Q: The target is a PepSY-like beta-lactamase-inhibitor from Chitinophaga, and the binder is an 88-residue miniprotein.
Target sequence: MKKHLRLPRFTKRILPLALLATFWMTKAMAAPDERLLSQFNHAFPGAEYIRWTEDQGFDIVSFTWNDTPCRIWYDKDGVLVYSLRYRQESELPLKVQLAINRKYNEKHVEGFVELTNRSGITYEVMLSDDKKYFMISATAYGDVSLKYTLRKQE
Starting binder: MRRRRRRRRLEVENAETGRVLEVEVAVDDDISEDDFRLLIFMVLRFAGLEGESPERRRRKARYLEEELPPSVQELFREIVRKLEEAEQ

Predicted structure:
């Protein structure tokens, strides 16, 4: 009876290494539920390079939509709680562009990210000149402030 | 490591306080301009987390790292570590 490919009595109370590996692989491969997947696919038709991960109770999706890299954090109820998109300078709201042009008139826009959360939409905009990179925080209403700079190495 | 690397000095200034943190890192000579620009963008976004709790800041730093091309993710982790040390 014990010799029919059964493990020893002691080993039977301890999960074998192969069973532990299977358990971890199953947990690591858990996908978001079907409702969230359906909601995402409906909202972002044609999304490419879709990657789902889970971290600290969030379902996180990274993808490219309309040639724009995006990432979305969904809570356990499938609600978008945070998102970001890397966008081109021409996509900044006009009020933000005008405020930057007025306050930083000789600086080049290197890129920005649009951040959406429960408090609203904000922008983190990187500018540069010959000597520095500048990180600007902006609201959609054109309130801009310089937060940090980084000196270029020359 | 077969790639030629050059030491780069990163001087990050808080525009509100004037505090400057300086760190030195080794950067591959053949890093693309796009990769380097993205790296600097994420470093500046990390600097912007200065007022957050250590746990929240580390969590958000991991999200910033994941947005970078794999070629610069390790470099970003090193920069973050050195910036945190310089803040102490």
């Amino acid at each position: 009876m014990k010799k029919h490919l059964r493990l020893p009595r002691f080993t039977k109370r301890i999960l074998p290494l192969a069973l532990l590996a299977t358990f971890w692989m199953t947990k690591a491969m858990a996908a978001p539920d079907e409702r969230l997947l359906s909601q995402f696919n409906h909202a972002f038709p044609g999304a490419e390079y879709i990657r789902w991960t889970e971290d600290q109770g969030f379902d996180i999706v990274s993808f490219t939509w309309n040639d724009t890299p995006c990432r979305i954090w969904y809570d356990k109820d499938g609600v978008l709680v945070y998102s970001l998109r890397y966008r081109q300078e021409s996509e900044l709201p006009l009020k933000v562009q005008l405020a930057i042009n007025r306050k930083y008139n000789e600086k080049h826009v290197e890129g920005f990210v649009e951040l959406t959360n429960r408090s609203g939409i904000t922008y983190e905009v990187m500018l540069s000149d010959d000597k520095k990179y500048f990180m600007i925080s902006a609201t959609a209403y054109g309130d801009v402030s310089l937060k940090y700079t980084l000196r270029k190495q020359e | 490591m077969r790639r030629r690397r050059r030491r780069r000095r990163l001087e990050v200034e808080n525009a509100e306080t004037g505090r400057v943190l300086e760190v030195e890192v080794a950067v591959d000579d053949d890093i693309s301009e796009d990769d380097f620009r993205l790296l600097i963008f994420m470093v500046l976004r990390f600097a912007g987390l200065e007022g957050e709790s250590p746990e929240r800041r580390r969590r958000k730093a991991r999200y910033l790292e994941e947005e970078l091309p794999p070629s610069v993710q390790e470099l970003f982790r090193e920069i973050v570590r050195k910036l945190e040390e310089a803040e102490q």
Every structure and every verdict on binding here is computed from a modelled interface, not measured. The first round makes one substitution, E11L. E11 sits on the binder's first strand, where its backbone pairs with the backbone of target R151 and its side chain forms a salt bridge with the same residue. What happens when the charge goes?

A: The substitution is predicted to be harmless, with no real change in binding, so the starting design remains the baseline. L11 keeps the backbone pairing and still lies against R151; only the salt bridge is gone. Nearby, binder R59 picks up a salt bridge with target D55, and E66 one with target R51. The likely reason is that the backbone pairing, which doesn't depend on the side chain's charge, matters more here than the salt bridge.

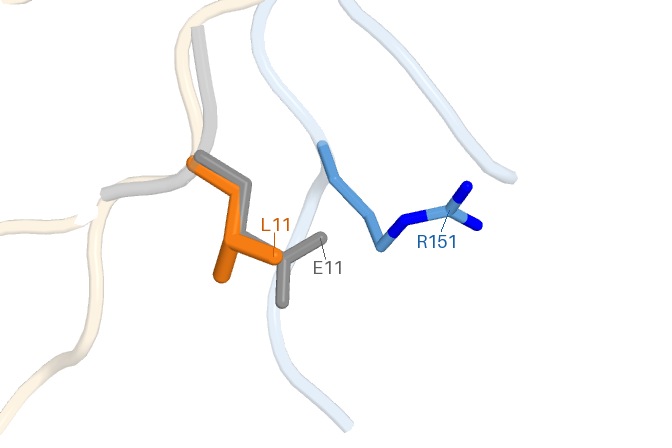
E11L on the binder, with the old side chain in gray, the new one in orange and target residue R151 in blue. Each close-up shows one of several predicted models, with close polar atoms joined by dashes; only those that persist from model to model count as bonds in the text.

Q: The second round combines E11I + V12D + I40F + F41Y. V12, next to E11 on the strand, rests on target L150. On helix 1, I40 touches target Y133 and L150, while F41 reaches into a pocket of Y86, F112, V113, M126 and M135. How does the set fare?

A: It is predicted to impair binding severely, and the baseline stays. The model no longer settles on a reliable bound arrangement, so there are no new contacts to read. A plausible culprit is V12D, which puts a negative charge where a greasy side chain met a leucine. Even so, the four substitutions arrive together, and nothing here separates their effects.

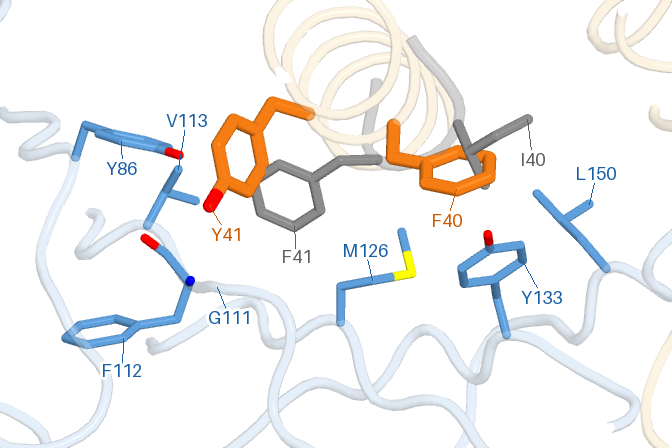
I40F and F41Y on the binder, with target residues Y86, G111, F112, V113, M126, Y133 and L150.

Q: Next, on the same baseline, comes R9N + E11Y + N14H + Y63L. On the strand, R9 only grazes target Q153, E11 has its pairing and salt bridge with R151, and N14 hydrogen-bonds to Y148. On helix 2, Y63 hydrogen-bonds to target D55, lies against I60 and W73, and has a backbone hydrogen bond to R71. Does the set help or hurt?

A: Neither, by the model: binding is predicted to be essentially unchanged, and the baseline is kept. N9 gains a backbone hydrogen bond to Q153, Y11 keeps the backbone pairing with R151, and H14 still lies against Y148 without the hydrogen bond. L63 has no steady contact with the target at all. Since leucine can't replace the tyrosine's hydroxyl, losing the bond to D55 is unsurprising, but the contacts don't show why that loss costs so little.

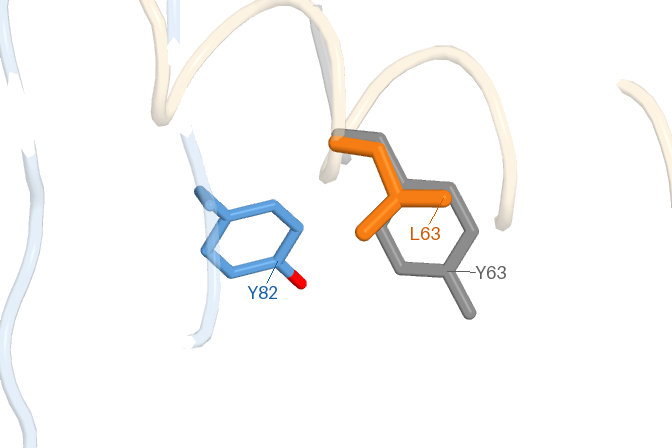
Y63L on the binder, with the old binder laid onto the new pose and target residue Y82 shown.

Q: The fourth round is R2S, near the start of the chain, in a loop where R2 has no steady contact with the target. Does removing that charge matter?

A: The model sees no meaningful difference, so R2S is predicted to be harmless and isn't carried forward. S2 doesn't touch the target either. With no contact before or after, there is little at this position for a substitution to disturb.

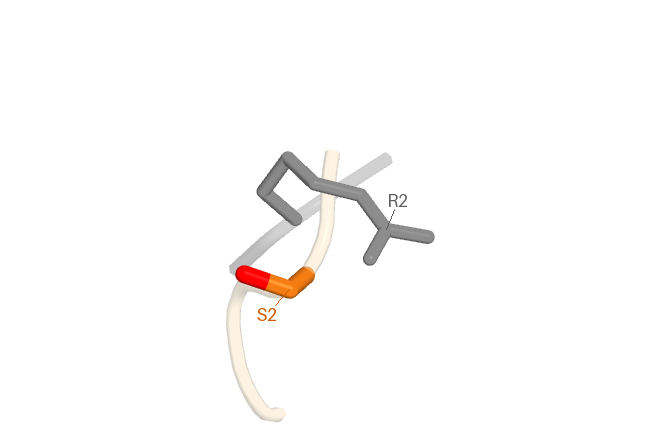
R2S on the binder, with the old binder laid onto the new pose and no target residue close enough to draw.

Q: Now E11D + R37M + L44S + E67P. E11 is the strand residue paired with R151. On helix 1, R37 forms a salt bridge with target E110, and L44 covers M126, M135, Y148, T149 and L150. On helix 2, E67 touches target R71 and hydrogen-bonds to Y86. What becomes of binding?

A: This design is far less likely to bind, by the model, and the baseline stands. Again no dependable bound arrangement emerges. Proline tends to break a helix, and serine is small and polar where leucine covered a broad greasy patch, so either could be to blame. The round can't say which of the four does the damage.

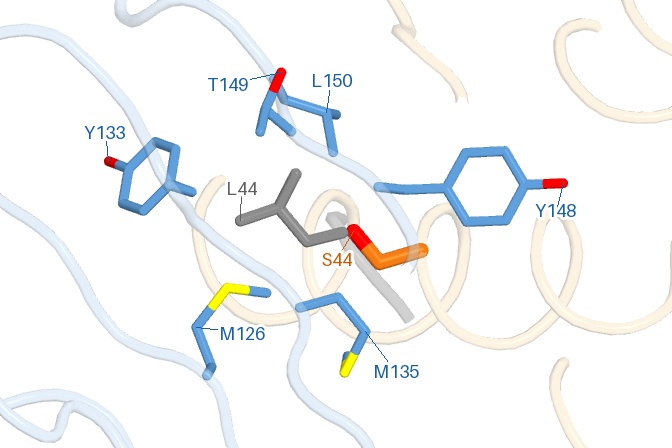
L44S on the binder, with target residues M126, Y133, M135, Y148, T149 and L150.

Q: Round six substitutes D29E, in a loop away from the target, where D29 has no steady contact. Does one extra carbon on an acid change anything?

A: Hardly. The substitution is predicted to be harmless, and the baseline remains as it was. E29 keeps the negative charge and, like D29, makes no steady contact with the target, which probably explains the flat result.

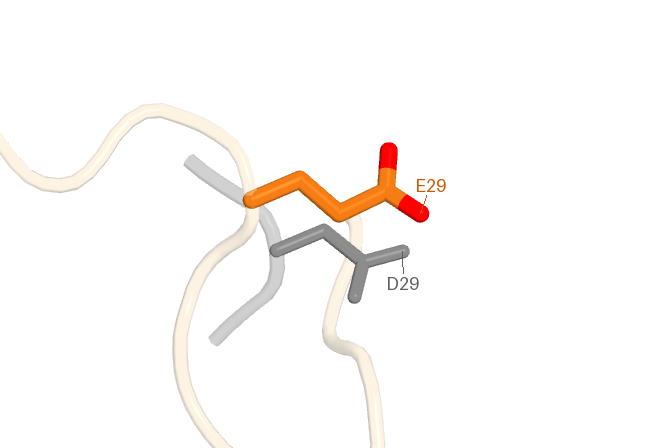
D29E on the binder, with no target residue close enough to draw.

Q: Then R8M + E13D + N14D + Y63F. On the strand, R8 just brushes target Q153, E13 pairs backbone to backbone with T149 and forms a salt bridge with K132, and N14 hydrogen-bonds to Y148. On helix 2, Y63 has its bonds to D55 and R71 and its packing on I60 and W73. What does the model make of it?

A: It predicts no real change in binding, so the baseline carries on. The binder shifts a little on the target. M8 now rests on K152 and E154, D13 keeps its backbone pairing but loses the salt bridge, and D14 touches Y148 without the hydrogen bond. F63 lies against I60 and R71, and its missing hydroxyl accounts for the lost bond to D55. Binder R6 gains a salt bridge with target E154, which may offset some of the losses.

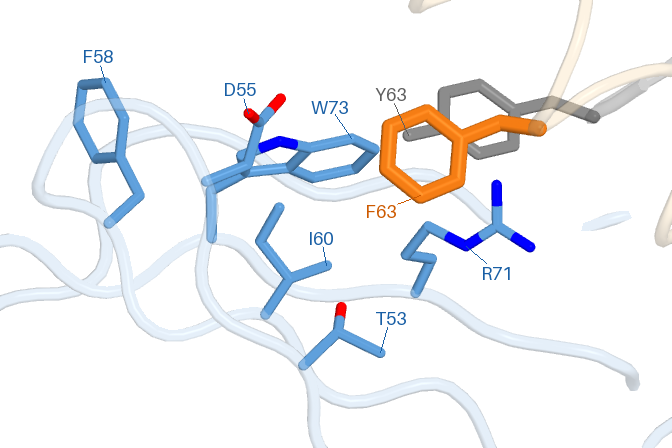
Y63F on the binder, with target residues T53, D55, F58, I60, R71 and W73.

Q: The eighth round is R7P. R7 is on the first strand, between residues that do meet the target, but makes no steady contact itself. Can a proline sit there?

A: It appears so: R7P is predicted to be harmless, neither better nor worse than the baseline, which is kept. P7 has no steady contact with the target either. Proline often disturbs strands, yet this one apparently leaves the modelled interface intact.

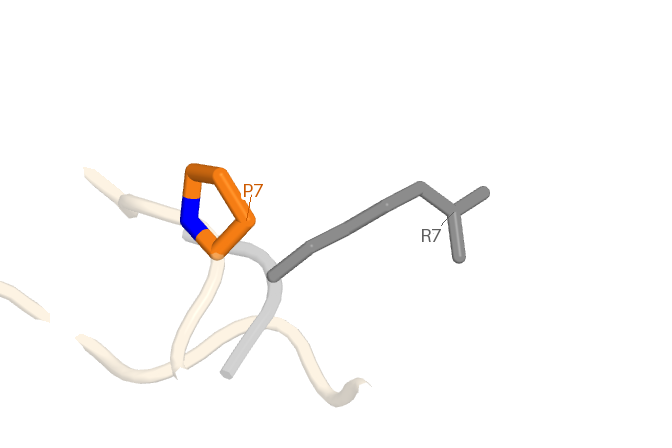
R7P on the binder, with no target residue close enough to draw.

Q: Round nine joins R3G + R8V + M42Q + G48M. R3 touches nothing on the target, and R8 only brushes Q153. On helix 1, M42 lies against target Y86, while G48 scarcely meets Y148. What does the combination do?

A: It is predicted to improve binding, and this four-substitution design becomes the new baseline. M48 now covers target E124, M135, K147 and Y148, and V8 rests on K152. Q42 has only a marginal contact with Y86, and G3 has none. Binder R6 also gains a salt bridge with target E154, and R9 pairs its backbone with Q153. The large, greasy methionine filling space that glycine left empty is a likely contributor, though the round doesn't isolate it.

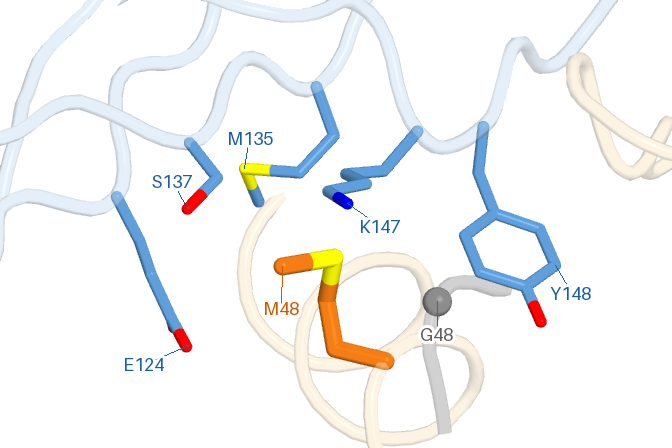
G48M on the binder, with target residues E124, M135, S137, K147 and Y148.

Q: From that new baseline, the next round tries L10F + V12N + N14E + F41R. On the strand, L10 lies against target K152, V12 against L150, and N14 bonds with Y148. F41 fills the pocket of Y86, F112, V113, M126 and M135. Is the result stronger or weaker?

A: Weaker, by prediction: the set is expected to impair binding, and the baseline from round nine stays. The strand moves, so F10 meets L150, N12 meets Y148 and E14 meets K147, while R6 loses target E154 and R9 loses its pairing with Q153. R41 keeps contact only with Y86 and M126. A charged arginine probably suits that greasy pocket poorly, but the strand substitutions may share the blame.

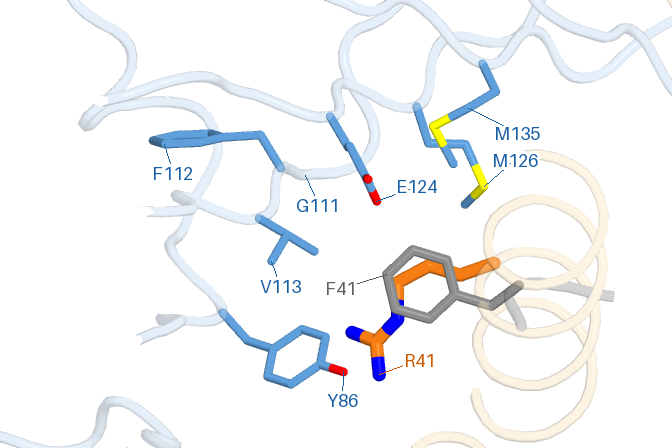
F41R on the binder, with target residues Y86, G111, F112, V113, E124, M126 and M135.

Q: What about R6L + F41A + E50L + E55Q? R6 has the salt bridge with target E154, F41 fills its pocket, E50 hydrogen-bonds to Y148 from a loop, and E55, on helix 2, barely meets Q56.

A: Binding is predicted to be much worse, and the baseline is unchanged. A41 touches only M126, L6 and Q55 have no steady contact with the target, and L50 is left with a faint one to Y148. Alanine is too small to fill the space a phenylalanine ring occupied, which likely hurts, although the lost salt bridge at R6 is tangled up in the same result.

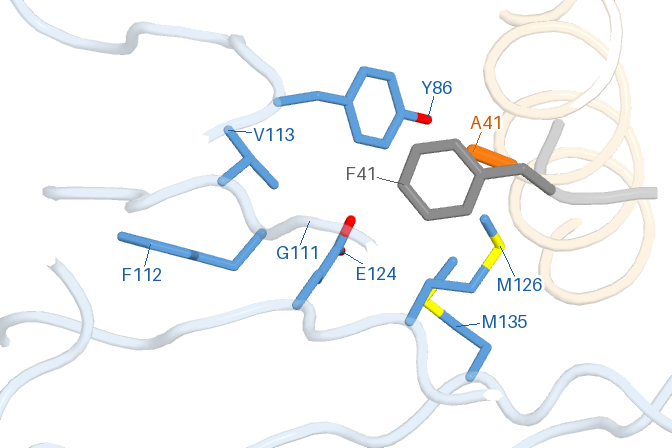
F41A on the binder, with target residues Y86, G111, F112, V113, E124, M126 and M135.

Q: Round twelve is V8I alone. V8, on the strand, rests on target K152. Is a slightly bigger greasy side chain any different?

A: Not noticeably. V8I is predicted to be harmless, and V8 stays in the baseline. I8 rests on K152 just as valine does. R6 loses its packing on target E154 and E16 its salt bridge with K147, while E67 now lies against R71. Valine and isoleucine are close in size and equally greasy, which fits the even result.

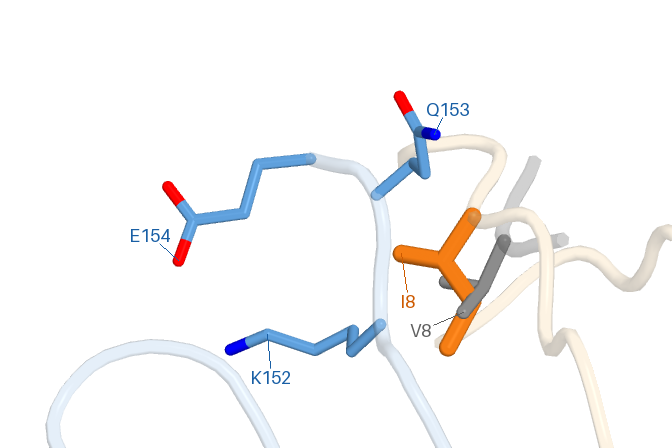
V8I on the binder, with target residues K152, Q153 and E154.

Q: And R9K? In the current baseline, R9 pairs its backbone with that of target Q153, and its side chain lies against the same residue.

A: The model finds the two about equally likely to bind, so the baseline keeps R9. K9 retains the backbone pairing but not the side-chain packing. The positive charge is also preserved, so little of substance changes.

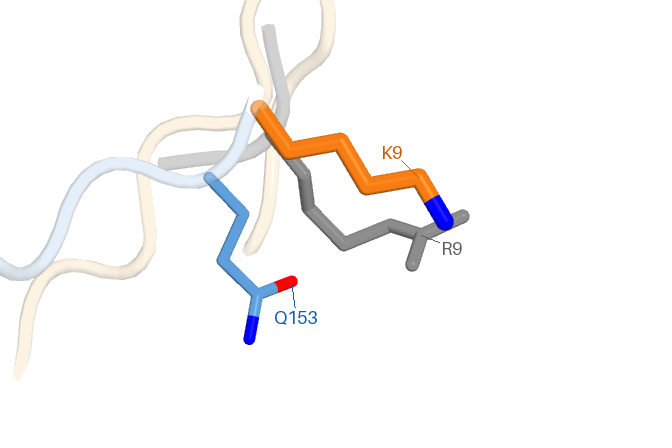
R9K on the binder, with target residue Q153.

Q: Now V8E + L10E + R45F + P69D. V8 and L10 both rest on target K152. On helix 1, R45 forms a salt bridge with target E124, hydrogen-bonds to Y86 and lies against V113. P69, in a loop, touches nothing on the target. How does this one come out?

A: Badly: it is predicted to be strongly harmful, and the baseline holds. The binder shifts, E8 moves to Q153, and E10 has only faint contacts. R6 loses target E154, and R9's two-way backbone pairing with Q153 shrinks to a single hydrogen bond. F45 lies against L115 and E124 but has no charge to answer the glutamate, a probable cost. Still, the four effects can't be told apart.

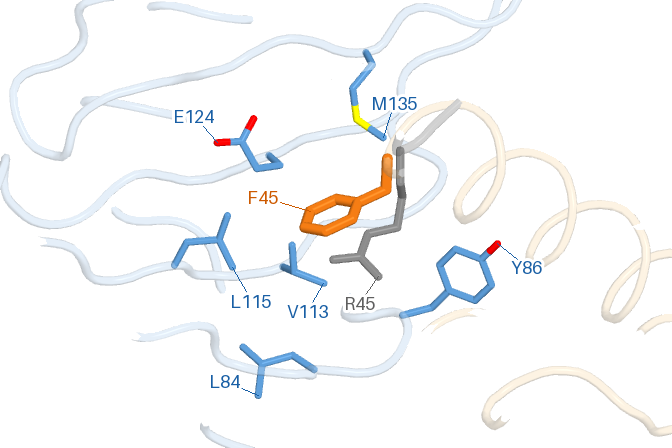
R45F on the binder, with target residues L84, Y86, V113, L115, E124 and M135.

Q: Round fifteen is E67D. On helix 2, E67 forms a salt bridge with target R71, hydrogen-bonds to Y86, and lies against Y86 and F23. What does a shorter acid do?

A: It is predicted to improve binding, and the design with D67 becomes the baseline. D67 keeps both the salt bridge with R71 and the hydrogen bond to Y86, and now touches I14 instead of F23. Elsewhere, binder D35 gains a salt bridge with target R13, D34 packs against R13, and L38 reaches F10. Against that, R62 loses its salt bridge with D55 and E66 its own with R71. As the only substitution, E67D earns the credit, perhaps because the shorter acid lets helix 1 meet more of the target.

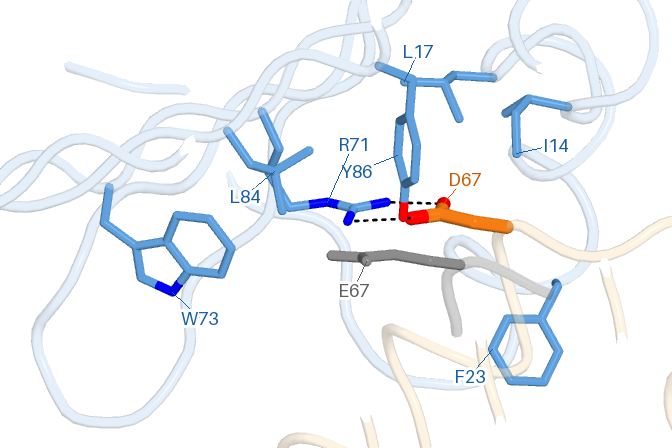
E67D on the binder, with target residues I14, L17, F23, R71, W73, L84 and Y86.

Q: Which design is best at the end, then?

A: The one from the last round, carrying R3G + R8V + M42Q + G48M + E67D. By the model, it is far more likely to bind than the starting design.
Final binder: MRGRRRRVRLEVENAETGRVLEVEVAVDDDISEDDFRLLIFQVLRFAMLEGESPERRRRKARYLEEDLPPSVQELFREIVRKLEEAEQ

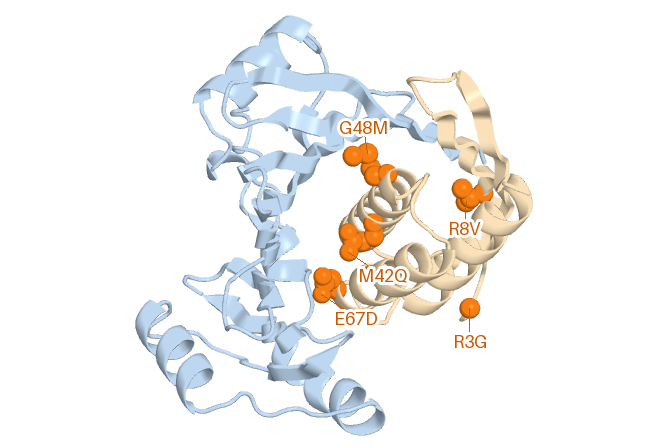
The whole final complex, with the target in pale blue, the binder in pale orange and the side chains that differ from the start as orange spheres.

Q: What does this target want from a binder?

A: The predictions favor three things. The first is a strand that pairs its backbone with the target's edge from K147 to Q153, through binder positions 9, 11, 13 and 15. Side chains there have some freedom: leucine at 11 and lysine at 9 are each tolerated alone. Between them, positions 8, 10 and 12 seem to suit greasy side chains. Valine and isoleucine do equally well at 8, while the polar or acidic replacements at 10 and 12 appear only in sets that fail.

The second is a greasy face on helix 1. A phenylalanine at 41 fills the pocket of Y86, F112, V113, M126 and M135, and tyrosine, arginine and alanine there all belong to losing sets. I40 and L44 extend that face, and a methionine at 48 probably adds to it. Arginines at 37 and 45 answer the target's acids E110 and E124.

The third is a short acid at 67 on helix 2, facing R71 and Y86; aspartate beats glutamate there in a clean comparison. Position 63 looks more forgiving, since sets with leucine or phenylalanine there hold level.

What to avoid, then, is charge or a too-small side chain in the pocket around 41, acids in the strand's greasy positions, and proline at 67. Those warnings come from combined substitutions, so they are likely rather than settled. Positions 2, 7 and 29, which don't touch the target, offer little to gain from the changes tried.